# A minibinder against a pentapeptide repeat protein

The target, a pentapeptide repeat-containing protein from Bacteroidota: MDYIADKIFKNKSFIDFGLSIKSFEFCQFKNCDFSNSRLNNISFLECTFSDCNFSEVKIEHTAFKDVFFENCKLLGMQFQDSNPFLLQMRFTKCNLNLSSFYQVNLKQTSFIQCSLIETDFTESNLYAACFSNSDLSGAVFEHCDLQKADFRTAQNFIFDLNRNKVKGAKFSRENLMGLLIHYNIEIE

The starting binder, a 67-residue minibinder: MTEAELIRKRKIRISKDFIKIIDNARDEAEREYEDEGTITAEEYAGKIAELDGLKARLEARLASLEQ

Folding the sequences together gives this model.
Amino acid sequence: MDYIADKIFKNKSFIDFGLSIKSFEFCQFKNCDFSNSRLNNISFLECTFSDCNFSEVKIEHTAFKDVFFENCKLLGMQFQDSNPFLLQMRFTKCNLNLSSFYQVNLKQTSFIQCSLIETDFTESNLYAACFSNSDLSGAVFEHCDLQKADFRTAQNFIFDLNRNKVKGAKFSRENLMGLLIHYNIEIE
Amino acid sequence: MTEAELIRKRKIRISKDFIKIIDNARDEAEREYEDEGTITAEEYAGKIAELDGLKARLEARLASLEQ
Repeated sequence: MDYIADKIFKNKSFIDFGLSIKSFEFCQFKNCDFSNSRLNNISFLECTFSDCNFSEVKIEHTAFKDVFFENCKLLGMQFQDSNPFLLQMRFTKCNLNLSSFYQVNLKQTSFIQCSLIETDFTESNLYAACFSNSDLSGAVFEHCDLQKADFRTAQNFIFDLNRNKVKGAKFSRENLMGLLIHYNIEIE
Repeated sequence: MTEAELIRKRKIRISKDFIKIIDNARDEAEREYEDEGTITAEEYAGKIAELDGLKARLEARLASLEQ
């Protein structure tokens, strides 16, 4: 098996990974540039990415098995292209603007202090997901499973309760307007 | 407790949580084969082999981190 384990990559550029490396296990990528690279068919197991740039990256069939993204540029990422097998990700302080999670299983996924402006969650499973301190301006929630999802400190979301599963979802008094905007009511 | 020790304990907890996800995926594959008949015996064996191999690698890493 062609894999790399337990390595720390700092300040590297990963343009054009060769076919000889299929898997990274328990690796840390710090301040690495993945922009314009092809990560197609590569597997990441329990890897962390800190301060990394993923602009224009290709992730067709890329496996993210228990991966942590911290302070990463993930603008416009198409996560529906990734390998769904054992997909598990966590995001903190990431720019995920204009990304897509269309039909992706995001059960129990955390988006902490993330920018999720105009992110597409259509038909995703967000059961018990967490959006703590994240900006959801223009994010799309259509036909999602949002049961037990935590929006208590999330900002700027707007979606229709009737088009999503919302049993047990958590909100704060300060952010309920996004659920009620369609009714043209006044709230003090 | 040092920053390194906190990081190590966090890695241990995260890996243990992911092993639970693998165990659940193994149980789901068994239901798909035994109860629902939605996958073949060959598909089931392949899923189990991959999940068991992955779990073994994670358990070996946990043993190393817990030393």

The target site combines strand residues, including E25, L45, K65, Q88 and R90, with the loop residues D6, F26, E46, D66, F85 and L86. The binder faces it with two helices, presenting I14, S15, F18 and I21 from the first and E50, L51, L54, R57, L58 and R61 from the second.

All structures and effects on binding described here are computed predictions, not laboratory measurements. Each step mutates the incumbent, the best design so far, and is judged against it.

## The hydrophobic middle and its charged borders

What happens when the binder takes S15→D and L51→F together? The variant comes out far behind in the prediction. In the incumbent, S15 hydrogen-bonds to target E46, and L51 rests on target F85 and L86. Aspartate could repel E46, and phenylalanine could crowd its neighbours, but the variant has no reliable pose in which to check either idea.

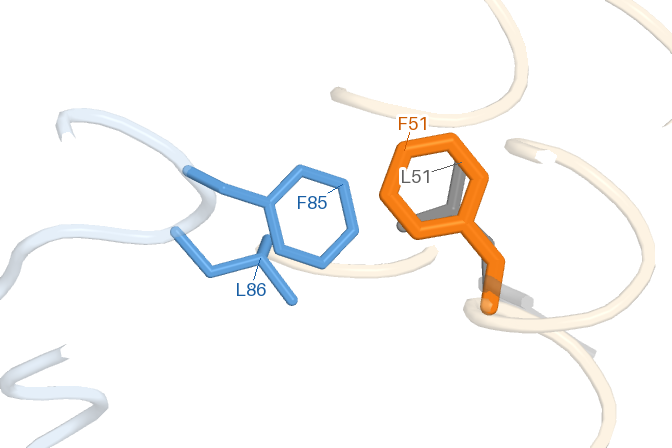
L51→F beside target F85 and L86, with the old side chain gray, the new one orange and target residues blue. These views use one predicted model apiece and draw its polar contacts as dashes; the text counts only contacts that most of the models share.

How does R57→E fare on the second helix? It is disfavored by the calculation. R57 forms a salt bridge with target E25, and the mutation puts a negative charge where that positive partner was. Repulsion is a likely cause, though the variant's placement is too uncertain to show it.

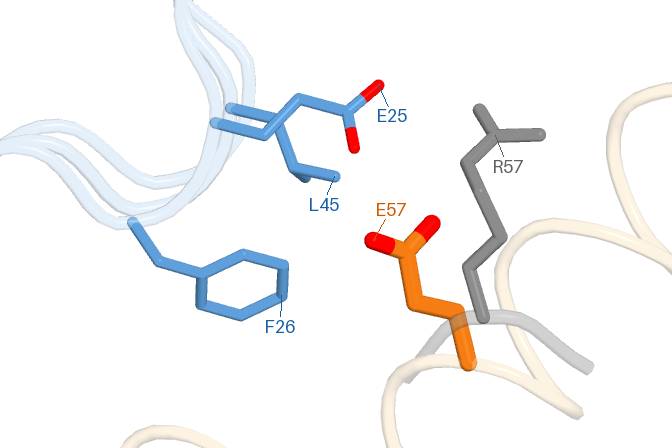
R57→E with target E25, F26 and L45.

What about F18→I combined with E50→I? The calculation strongly disfavors the pair. F18 lies against target L45, K65, D66 and Q88, while E50 bridges to K65 and touches F85. Isoleucine offers neither a broad ring nor a charge, so both losses could matter. No dependable pose emerges to separate them.

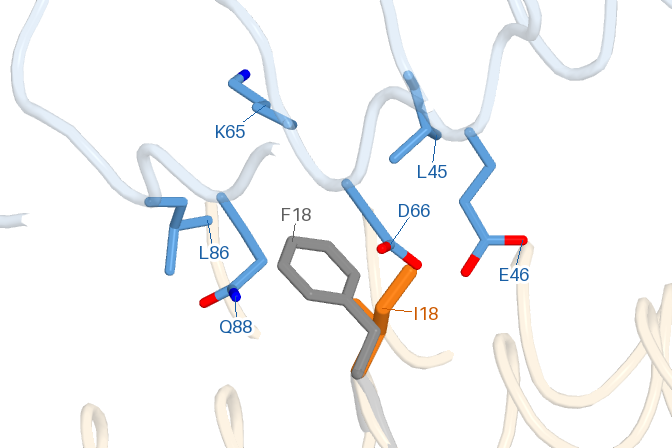
F18→I, with the variant laid onto the earlier pose, near target L45, K65, D66 and Q88.

And if F18→I is paired with R61→M? This variant falls behind in the prediction, again with its position unresolved. R61 forms a salt bridge with target D6 and leans on F26. Methionine might preserve the packing but cannot supply the charge. Since the ring at binder position 18 also disappears, neither mutation can be blamed alone.

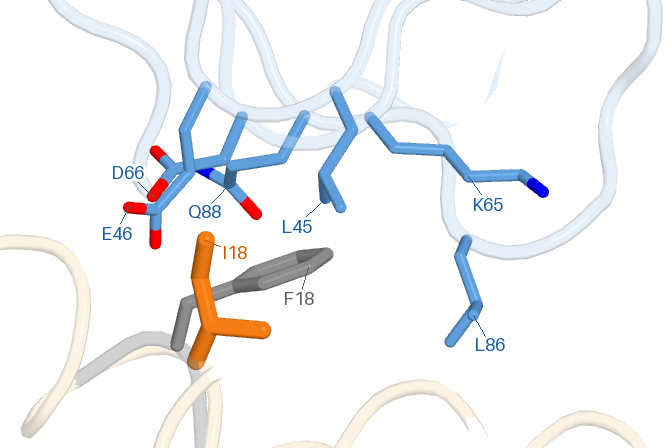
F18→I in this variant, overlaid on the earlier pose, with target L45, E46, K65 and D66.

Where does R57→Q leave the design? It comes out behind, and the prediction cannot place it with confidence. Glutamine is neutral, so it should not repel target E25. Together with the glutamate result, this suggests that arginine's salt bridge is worth something in itself.

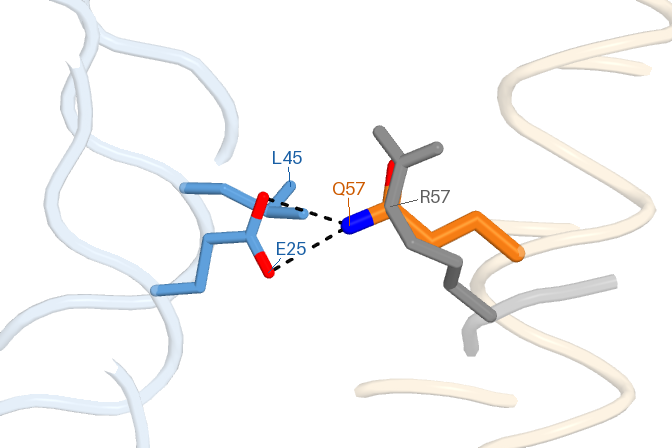
R57→Q next to target E25 and L45.

What follows from F18→Y together with L51→Y? The calculation disfavors the combination. The first mutation adds a hydroxyl to the ring over target L45 and K65, and the second puts a bulkier side chain against target F85 and L86. With no trustworthy pose, their effects cannot be told apart, and the starting design remains the incumbent.

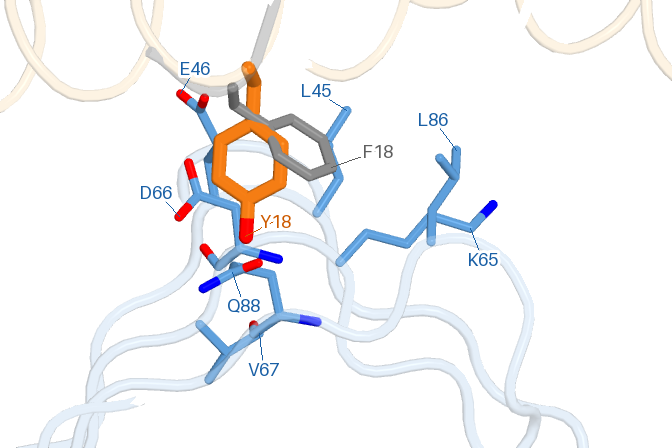
F18→Y, with the variant superimposed on the earlier pose, among target L45, K65, D66, L86 and Q88.

## The edges at target R90 and F85

How does the first helix respond to I14→Q? The mutation comes out ahead in the prediction and joins the incumbent. Isoleucine only packs against target R90, whereas glutamine keeps that contact and adds a hydrogen bond to it. A polar amide plausibly suits this charged edge better than a hydrocarbon does.

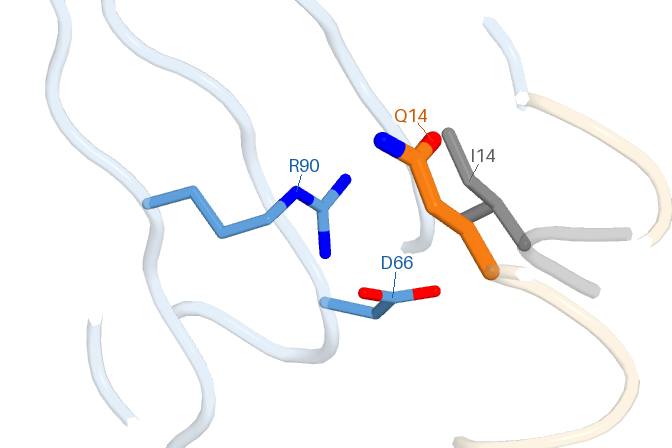
I14→Q with target D66 and R90.

What is the effect of A25→G with L51→A in the binder? The pair is favored by the calculation, and both mutations are carried forward. Binder A25 only grazes target L86, and glycine stays marginal near F85 and L86. L51 gives up its packing on those two residues, leaving an alanine that just brushes F85.

Elsewhere, binder K47 now meets target F85, and binder Q14 leaves R90 to pack on target E46 and hydrogen-bond to D66. Smaller side chains may let the helices settle differently, but neither mutation is tested alone.

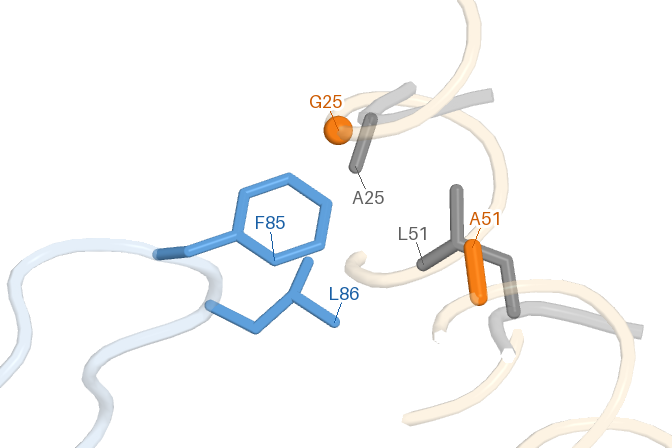
L51→A and A25→G near target F85 and L86.

## Around target E25, F26 and L45

What does R57→N do in this incumbent? It comes out behind in the prediction. Asparagine hydrogen-bonds to target E25, but the salt bridge is gone, as is binder L58's contact with target L45. Acidic and neutral replacements alike trail arginine, which points to a need for its charge, and perhaps its reach.

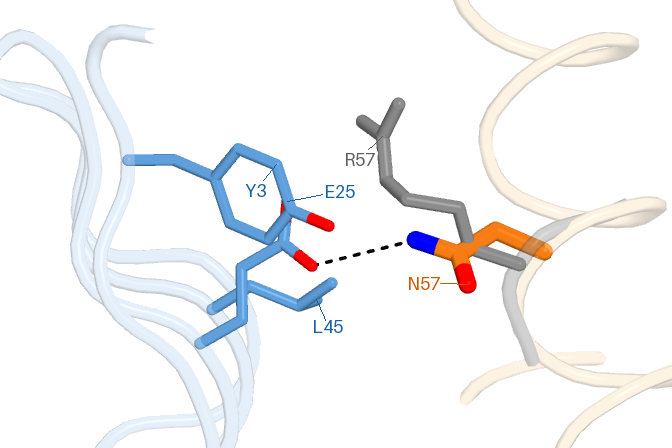
R57→N with target Y3, E25 and L45.

How does L54→F compare? The calculation disfavors it. Phenylalanine packs on target L45 and K65, just as leucine does, while binder Q14 loses target E46 and binder L58 loses L45. The larger ring may push the helices slightly out of place without finding a new partner.

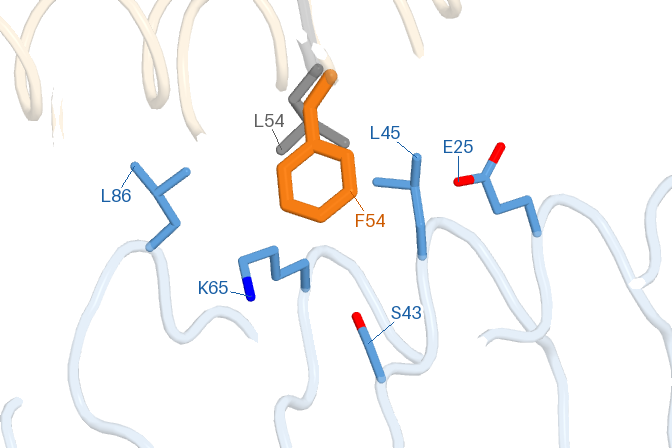
L54→F among target E25, S43, L45, K65 and L86.

## Around target E46, K65 and D66

What comes of Q14→H plus E50→S? The variant lands far behind in the prediction. Histidine lies against target R90, giving up glutamine's packing on E46 and its hydrogen bond to D66. Serine hydrogen-bonds to target K65 but lacks glutamate's salt bridge and its contact with F85. Binder L58 also loses target L45. Both mutations remove polar interactions, so either could contribute.

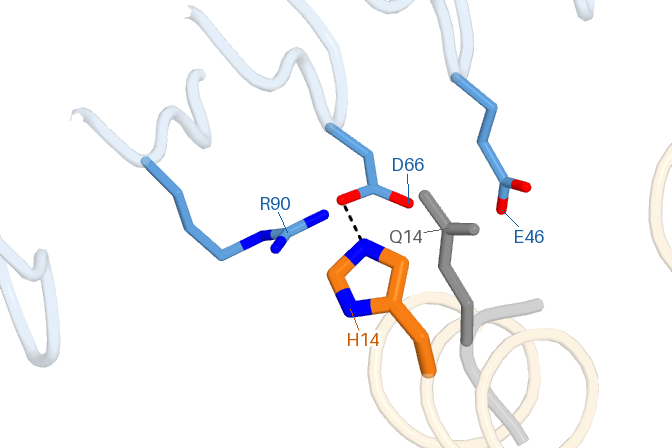
Q14→H with target E46, D66 and R90.

What happens with L58→F on the second helix? It is disfavored by the calculation. The ring keeps leucine's partners, target F26 and L45, but the first helix's contacts change. Binder K11 gains a salt bridge to target D6, Q14 reaches target F26, and F18 touches target E46. Meanwhile, Q14 loses its packing on E46 and its hydrogen bond to D66, and S15 loses its hydrogen bond to E46. The new contacts apparently do not make up for the old.

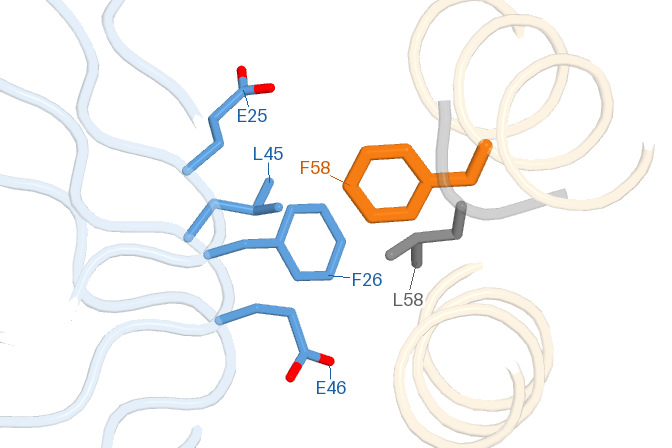
L58→F beside target E25, F26, L45 and E46.

How do Q14→Y and R61→L fare together? They come out behind in the prediction. Like histidine, tyrosine sits against target R90 instead of E46 and D66. Leucine retains arginine's packing on target F26 but cannot bridge to D6, and binder L58 slips off target L45. The lost polar pairings are plausible causes, though their shares are unknown.

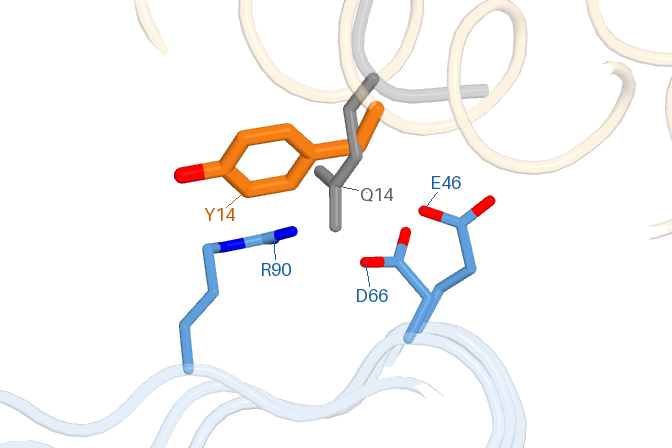
Q14→Y near target E46, D66 and R90.

What does F18→Y do by itself? The calculation favors it, and it enters the incumbent. Tyrosine keeps phenylalanine's packing on target L45, K65 and D66, adds contact with Q88, and hydrogen-bonds to the backbone of L86. The hydroxyl probably helps anchor the ring. This casts suspicion on L51→Y in the earlier pairing, although the surrounding binder sequence has also changed since then.

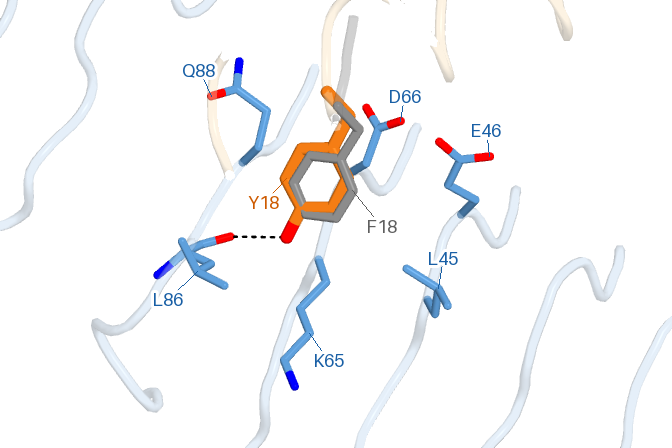
F18→Y with target L45, K65, D66, L86 and Q88.

What is the result of E50→D with L54→V? The pair comes out ahead in the prediction, and both mutations are kept. Aspartate preserves the salt bridge to target K65 and the contact with F85, and valine still packs on target L45 and K65. Binder A51 now rests properly on F85. The shorter side chains may let the helix sit closer, but neither can be credited alone.

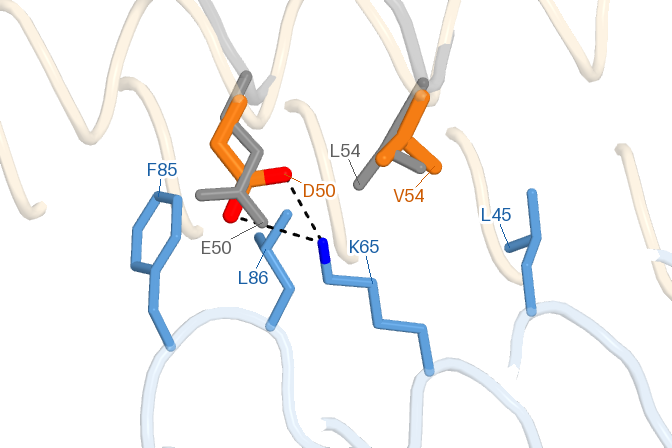
L54→V and E50→D with target L45, K65, F85 and L86.

## The whole interface

The best design carries I14→Q, F18→Y, A25→G, E50→D, L51→A and L54→V. It comes out far ahead of the start in the prediction, with a confidently modelled interface.

Its sequence: MTEAELIRKRKIRQSKDYIKIIDNGRDEAEREYEDEGTITAEEYAGKIADADGVKARLEARLASLEQ

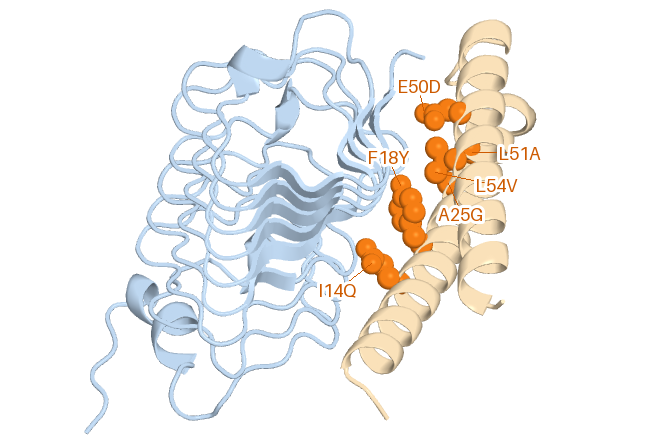
The whole final complex, with the target pale blue, the binder pale orange and side chains that differ from the start as orange spheres.

On the binder's first helix, the predictions favor tyrosine at position 18, covering target L45, K65, D66 and Q88 and bonding to the L86 backbone. They favor glutamine at 14 for target D66 and E46. The best design also retains S15, which hydrogen-bonds to target E46, and I21, which packs on Q88.

On the second helix, the favored design matches the target's charges: an acid at binder position 50 faces target K65, and arginines at 57 and 61 face target E25 and D6. The evidence is clearest for 57, the only one of these changed alone. The nonpolar side chains are modest in size, with A51 joining K47 on target F85, V54 on target L45 and K65, and L58 on target F26, L45 and E46.

The predictions argue against phenylalanine at binder position 54 or 58, and against trading R57 for an acid or an amide. With less certainty, since these appear only in paired mutations, they also discourage rings at 14 or 51, aspartate at 15, isoleucine at 18, and loss of the charge at 50 or 61.